# Substitutions in a two-helix minibinder against a helix-turn-helix protein

The starting design was a 66-residue minibinder directed at a helix-turn-helix protein from Pseudomonadota, or possibly one domain of that protein.

Target sequence: MIKQFRDLQLQQMDALLKTWKATQLSVRPKSGWVRAIRESLGMSAAAFARRLGMTPAGVRKLESAEASDAITLASLRKLAQALDCELQYALVPRTSLVQQVKNRAETVARERLRPIAHSMALEDQAVQEPQNKLQLELAIKDLIEGSRRELW

Starting design: DPDLDEFLEWARALAEVDRRNIERGRRRARTEGEPGRRALRQALDAAEKNRRQSEQALADYRRENQ

The predicted pose of the binder on its target:
């Protein structure tokens, strides 16, 4: 039962991120979103600075910080709001959260079985290969179906 | 029950996300024609699926732990 809740939560989070991944169509412009949007509006750095209560140099510094991934989320949200924009973001898994759990469980299981498989390979490899595969599969299943704390 | 409480907290958080997506879809449906109506349908469908799954999991848990 407790694992049923964990499984559903993981699936629901993956579904949220899959929708986000499917709708992401553009990479960030090289100069950053803020500068690109400001320039598209015809707004000078000085005009933008006046709207923010900042200097034009301060605006250009924040725009450069966005382009180099150095800006805070708080600052970026303030700049977006001053452009009548909403900051949206997500962490999109390269594969899926489900696949990350599976991959991690395999890594941990192989590490736990490596000393045993090495020792038995020195004694009789032909007898041990089916049992090593079964042991690996059972260890992976146990790690996935358990608390998952041992994966990390 | 801390495990039930943790899941209920998640289910509440997810329902709030679903509400915000529906509200965004309603605004888009008023202003963007078919793309907006499609966004609203997707948000409504996602919210219903999430609610159904969460309610089923809670019902199963209560049945097995009564």
């Amino acid at each position: 039962m407790i694992k049923q809740f964990r499984d559903l939560q993981l699936q629901q989070m993956d579904a949220l991120l899959k929708t986000w991944k499917a709708t992401q169509l553009s990479v960030r412009p090289k100069s950053g979103w803020v500068r690109a949007i400001r320039e598209s509006l015809g707004m000078s750095a000085a005009a933008f600075a006046r709207r923010l209560g900042m200097t034009p140099a301060g605006v250009r510094k924040l725009e450069s910080a966005e382009a180099s991934d150095a800006i805070t989320l708080a600052s970026l949200r303030k700049l977006a709001q001053a452009l009548d924009c909403e900051l949206q973001y997500a962490l999109v898994p390269r594969t899926s959260l489900v696949q990350q759990v599976k991959n991690r469980a395999e890594t941990v299981a192989r590490e736990r079985l490596r000393p045993i498989a090495h020792s038995m390979a020195l004694e009789d490899q032909a007898v041990q290969e089916p049992q090593n595969k079964l042991q690996l599969e059972l260890a992976i299943k146990d790690l996935i179906e358990g608390s998952r704390r041992e994966l990390w | 029950d801390p495990d039930l409480d943790e899941f209920l907290e998640w289910a509440r958080a997810l329902a709030e996300v679903d509400r915000r997506n529906i509200e965004r879809g309603r605004r888009r449906a008023r202003t963007e024609g078919e793309p907006g109506r499609r966004a609203l349908r997707q948000a409504l469908d996602a919210a219903e699926k999430n609610r159904r799954q969460s309610e089923q999991a809670l019902a199963d848990y209560r049945r097995e732990n009564q």

Both binder helices lay against the target's N-terminal region. In helix 1, Asp3 met target Ile2, Phe7 met target Phe5 and Leu8, and Trp10, Leu14 and Val17 covered the stretch from target Gln9 to Leu16. Trp10 was hydrogen-bonded to target Gln12, and Arg24 to target Gln88. In helix 2, Gln53 touched target Leu8, Ala57 and Tyr61 rested on target Phe5, and Ser54 and Asp60 formed hydrogen bonds to target Gln12 and Gln4, respectively.

All structures and binding outcomes here were computed, and none was tested by experiment. Each mutant was compared with the parent sequence, the best design up to that point.

## Asn50Ser/Tyr61Leu

In helix 2, Asn50 grazed target Gln12 and Tyr61 lay against target Phe5. Replacing both lowered predicted affinity, and the mutant could not be placed reliably on the target. Leucine may have been a poor substitute for an aromatic ring, but either substitution could have been responsible.

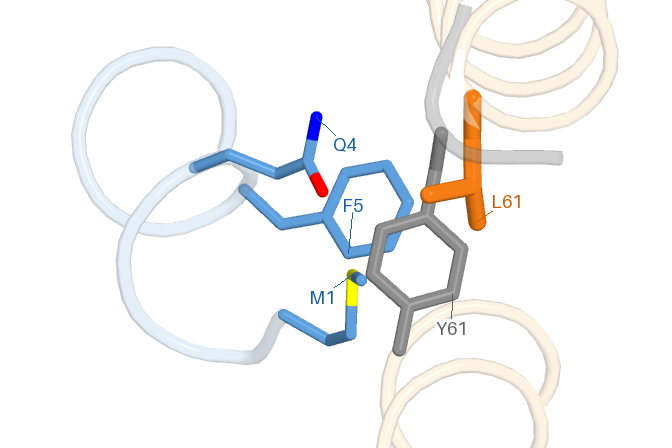
Tyr61Leu near target Met1, Gln4 and Phe5, with the old side chain in gray, the new one in orange and target residues in blue. The close-ups each come from a single predicted structure, whose polar contacts are dashed; the discussion ignores those that don't recur across predictions.

## Leu4Met/Leu14Met

Both leucines belonged to helix 1, where Leu4 brushed target Phe5 and Leu14 contacted target Gln12 and Leu16. Predicted affinity fell sharply, and no dependable binding arrangement emerged. Methionine is hydrophobic but longer and more flexible than leucine, and may have fitted poorly at either site.

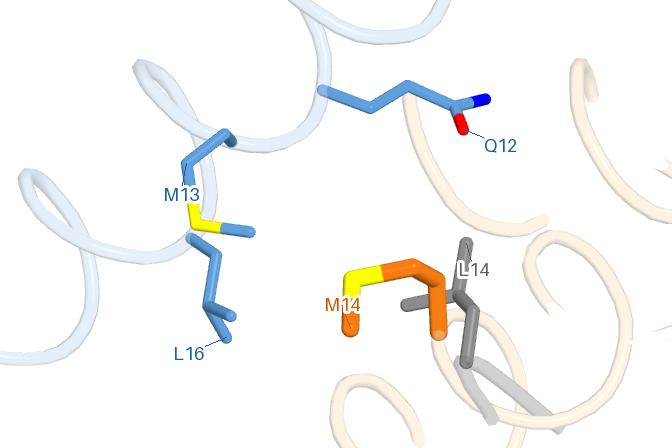
Leu14Met beside target Gln12, Met13 and Leu16.

## Leu4Asn

This mutant put a polar amide in place of Leu4, at the fringe of target Phe5. It had much lower predicted affinity and no well-defined complex. So light a contact hardly explained the loss; the leucine may have helped hold the binder's own helices together.

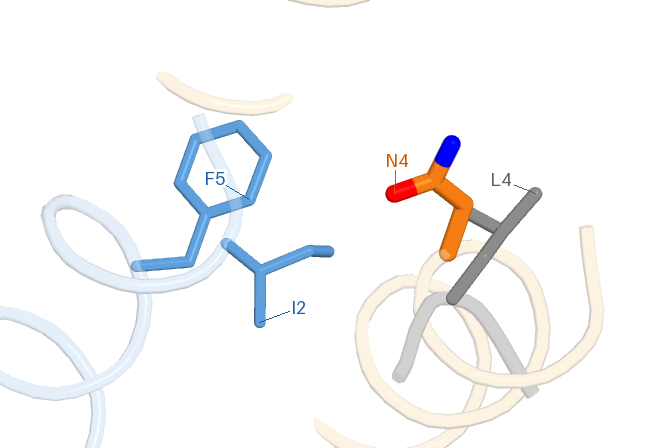
Leu4Asn with target Ile2 and Phe5.

## Leu4Tyr

The same leucine beside target Phe5 was exchanged for a large aromatic residue. Predicted affinity was again far lower, and the binder's placement was uncertain. With both a polar and a bulky replacement faring badly, the position seemed to need leucine's shape as well as its hydrophobicity.

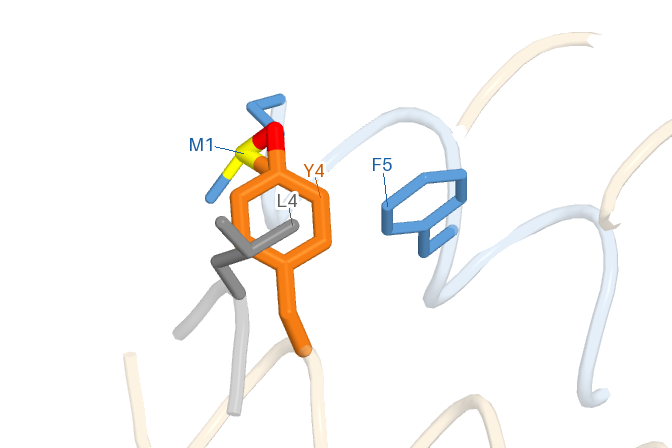
Leu4Tyr with target Met1 and Phe5.

## Leu14Val

Leu14, in contact with target Gln12 and Leu16, was shortened to valine. Predicted affinity rose, and this mutant became the parent sequence.

Val14 kept both partners while the binder settled into a different position. Binder Asn21 now touched target Thr19 and hydrogen-bonded to the backbone of target Leu16. Binder Trp10 reached target Met1 and gave up its packing against target Gln12, though it kept the hydrogen bond. The smaller side chain probably let the helix seat more favorably.

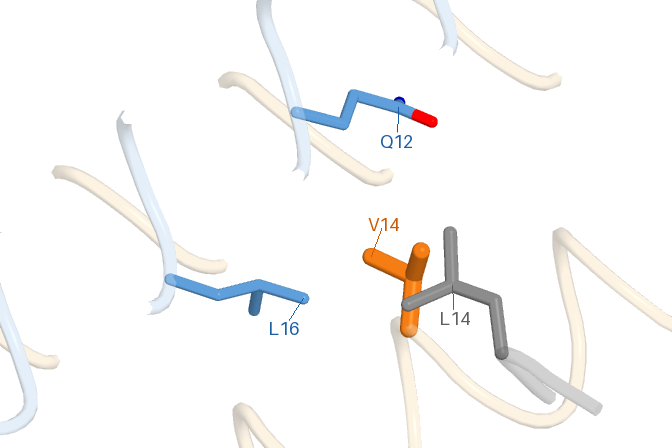
Leu14Val against target Gln12 and Leu16.

## Arg24Glu

Arg24 of helix 1 lay along target Trp20 and hydrogen-bonded to target Thr23 and Gln88. Reversing its charge caused a steep drop in predicted affinity, leaving no credible bound structure. Glutamate probably lacked the reach and the hydrogen-bond donors to serve these partners.

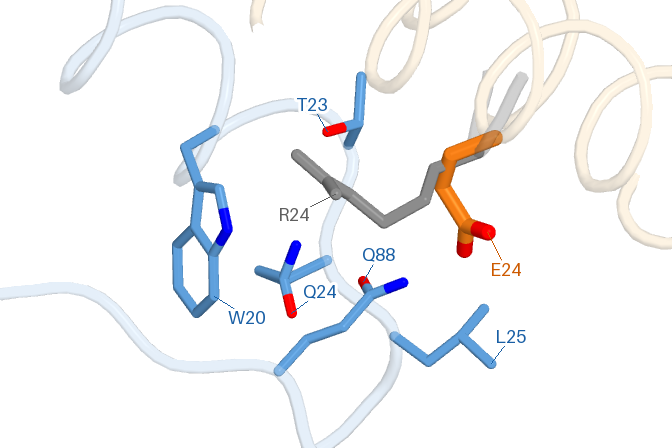
Arg24Glu, with the mutant superimposed on the parent's pose, among target Trp20, Thr23, Gln24, Leu25 and Gln88.

## Tyr61His

In the parent sequence, Tyr61 now contacted target Ile2, Gln4 and Phe5. With histidine there, predicted affinity was much lower and the docking was unresolved. A smaller, more polar ring presumably covered this largely hydrophobic patch less well.

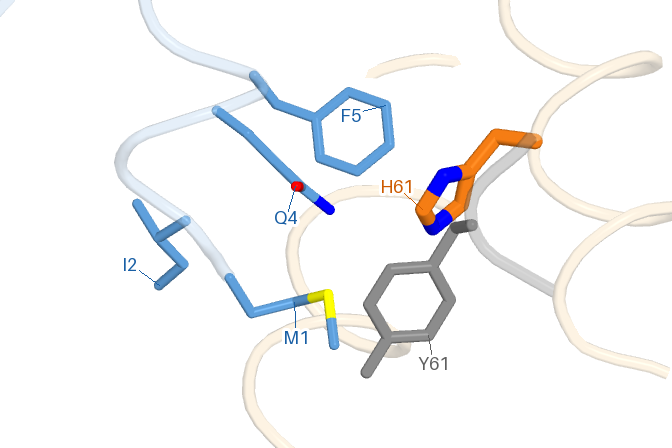
Tyr61His near target Met1, Ile2, Gln4 and Phe5.

## Phe7Tyr

Phe7 of helix 1 nestled against target Phe5 and Leu8. Adding a hydroxyl group gave lower predicted affinity.

Tyr7 retained those contacts, touched target Met1 and hydrogen-bonded to target Gln12. However, binder Trp10 traded its hydrogen bond to that glutamine for packing, and binder Val14 lost contact with it. The new bond apparently displaced a better arrangement.

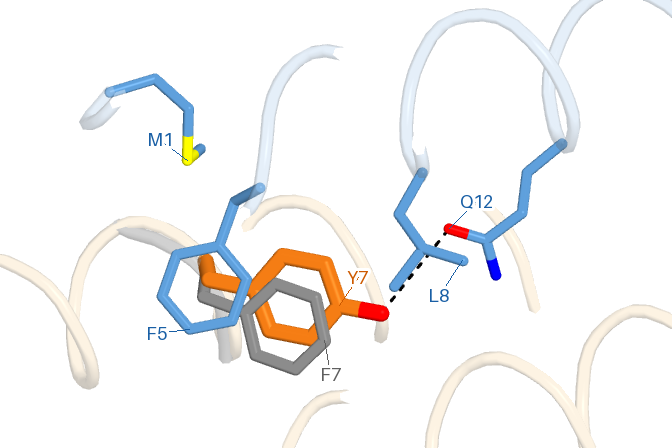
Phe7Tyr among target Met1, Phe5, Leu8 and Gln12.

## Arg27Tyr

Arg27, farther along helix 1, had no persistent partner on the target. The tyrosine mutant had higher predicted affinity and was adopted as the parent sequence.

Its ring lay against Leu25 in a target loop. At the other end of the helix, binder Asp3 lost contact with target Ile2, and binder Glu6 and Trp10 lost interactions with target Met1. Covering the leucine evidently outweighed these losses.

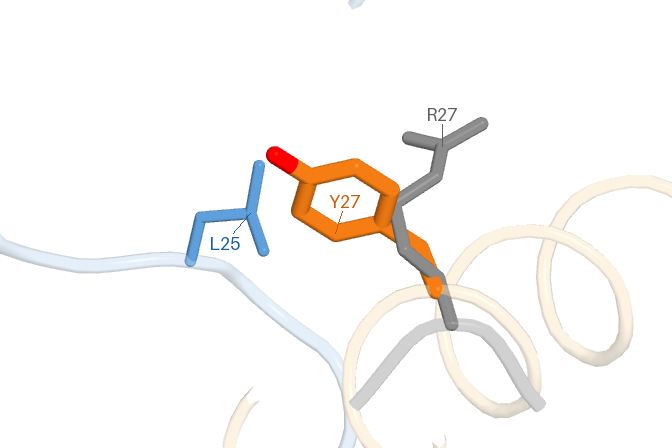
Arg27Tyr beside target Leu25.

## Val17Met/Tyr61Phe

Val17 of helix 1 rested on target Leu16, and Tyr61 on target Phe5. Changing both left predicted affinity far below the parent's, with no trustworthy model of the complex. Methionine may have crowded the leucine, or the tyrosine hydroxyl may have mattered; the two effects could not be separated.

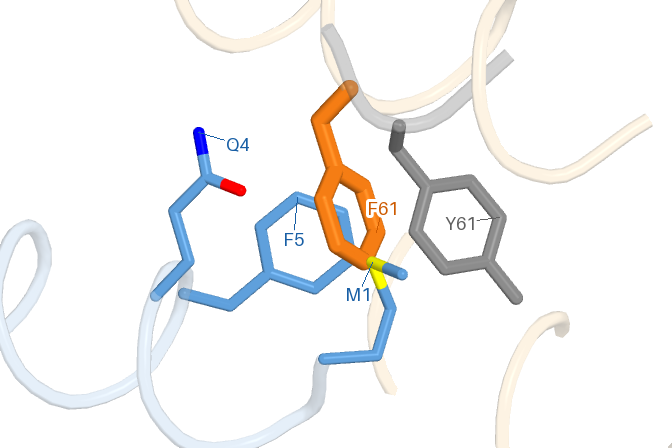
Tyr61Phe, with the mutant superimposed on the parent's pose, near target Met1, Gln4 and Phe5.

## Glu6Asp

Glu6 of helix 1 made no lasting contact with the target in this parent. Shortening it left predicted affinity essentially unchanged, and the parent sequence was kept. Asp6 likewise found no stable partner and preserved the charge, which probably explained the tolerance.

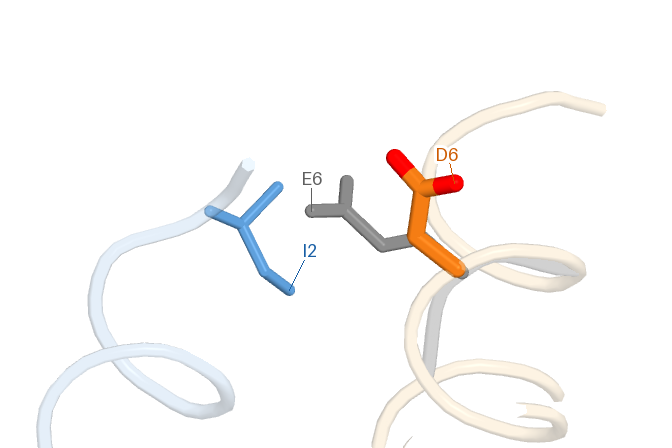
Glu6Asp with target Ile2.

## Arg28Lys/Asp60Ser

Arg28 of helix 1 contacted target Thr23 and Leu25 and hydrogen-bonded to the backbone of target Ala22. Asp60 of helix 2 by now only skimmed target Gln4. Together the substitutions raised predicted affinity, and both entered the parent sequence.

Lys28 kept the packing but bonded to the backbone of target Gln24 instead, while Ser60 formed a hydrogen bond to target Gln4. Either side chain may have offered better bonding geometry, but neither was tested alone.

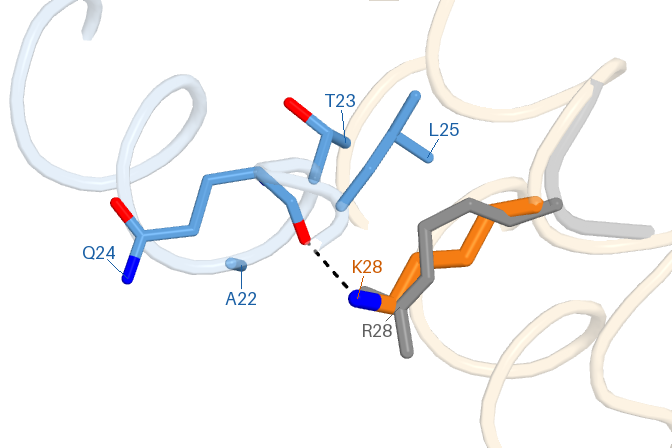
Arg28Lys with target Ala22, Thr23, Gln24 and Leu25.

## Asn50Asp

Binder Asn50 now sat against target Gln12, with a backbone hydrogen bond between them. Aspartate reduced predicted affinity greatly, and no reliable binding mode was found. Because the two side chains are nearly the same shape, the likely cause was the added negative charge or the loss of the amide donor.

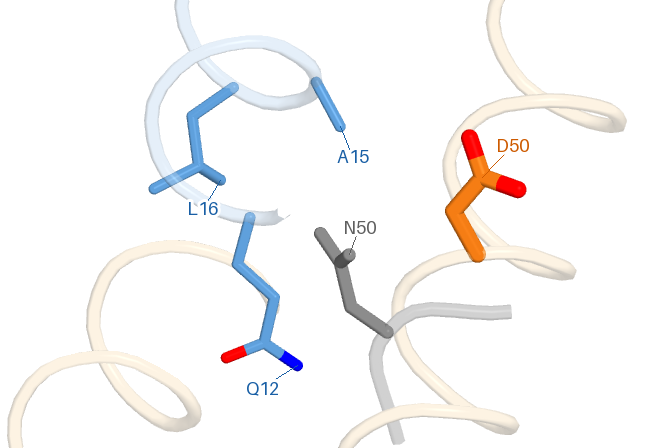
Asn50Asp, with the mutant superimposed on the parent's pose, near target Gln12, Ala15 and Leu16.

## Gly25Asn

Gly25 of helix 1 made only glancing contact with target Thr23. Giving it a side chain led to much lower predicted affinity.

Asn25 did not engage the target consistently. Binder Val14 lost target Gln12 and Leu16, which binder Trp10 picked up, and binder Asn21 lost its bond to the backbone of target Leu16. A new bond from binder Asp3 to the backbone of target Met1 did not compensate. The added bulk may have disturbed the seating of the helix.

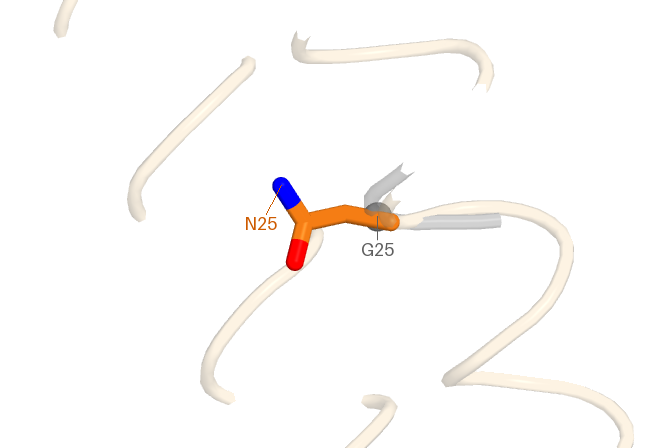
Gly25Asn, with the parent superimposed on the mutant's pose and no target residue near enough to draw.

## Asp3His

Asp3, at the start of helix 1, lightly touched target Met1, Ile2 and Phe5. Predicted affinity for the histidine mutant was far lower.

His3 leaned on target Ile2, and binder Ser60 lost its hydrogen bond to target Gln4. These small changes did not fully explain the drop, although aspartate often stabilizes the first turn of a helix.

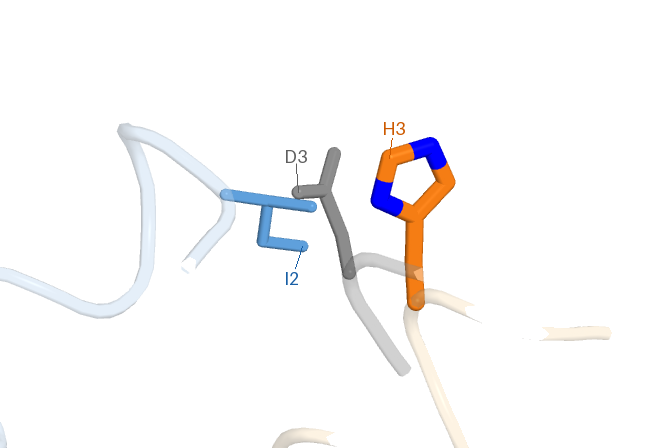
Asp3His beside target Ile2.

## Glu32Lys/Asn50Asp

Glu32 of helix 1 lay at the margin of target Leu25, while Asn50 contacted target Gln12. This mutant showed a large fall in predicted affinity and could not be docked convincingly. Asn50Asp had behaved the same way alone, so Lys32 provided no rescue, and its own effect remained unknown.

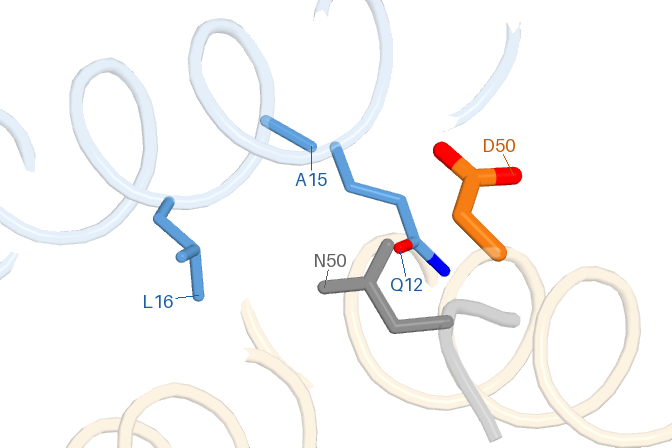
Asn50Asp in the double mutant, superimposed on the parent's pose, near target Gln12, Ala15 and Leu16.

## The final design and what the target favors

The best design carried Leu14Val/Arg27Tyr/Arg28Lys/Asp60Ser. Its predicted affinity was far higher than that of the starting design, and its interface was modelled with confidence.

Final design: DPDLDEFLEWARAVAEVDRRNIERGRYKARTEGEPGRRALRQALDAAEKNRRQSEQALASYRRENQ

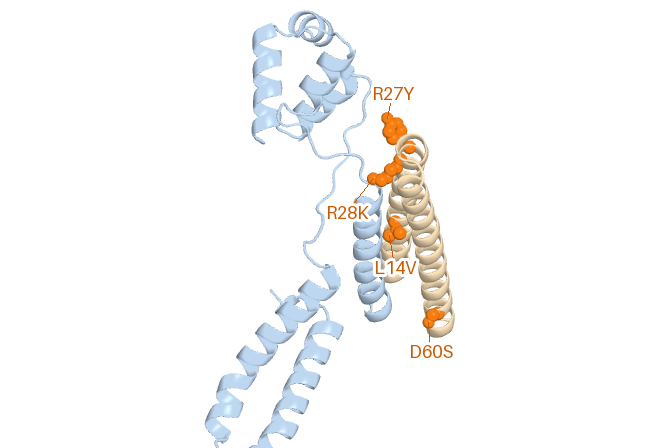
The final complex, with the target in pale blue, the binder in pale orange and the side chains that differ from the start as orange spheres.

Around target Ile2, Phe5 and Leu8, the predictions favored aromatic cover from binder Phe7 and Tyr61. Target Gln12 was a polar hub, hydrogen-bonded to binder Trp10, Asn50 and Ser54. Target Leu16 suited compact hydrophobic residues, Val14 and Val17, with binder Asn21 bonding to its backbone.

Farther along, the favored arrangement had a long cationic donor, binder Arg24, at target Trp20, Thr23 and Gln88, and a salt bridge from binder Arg20 to target Glu86. An aromatic ring at binder position 27 covered target Leu25. Lys28 and Ser60 were favored as a pair.

The predictions argued against acidic residues at binder positions 24 and 50, histidine at 3 or 61, a hydroxyl on Phe7, and asparagine in place of Gly25. They also favored keeping Leu4, which, like Asp3 and Gly25, mattered far more than its light contact with the target suggested.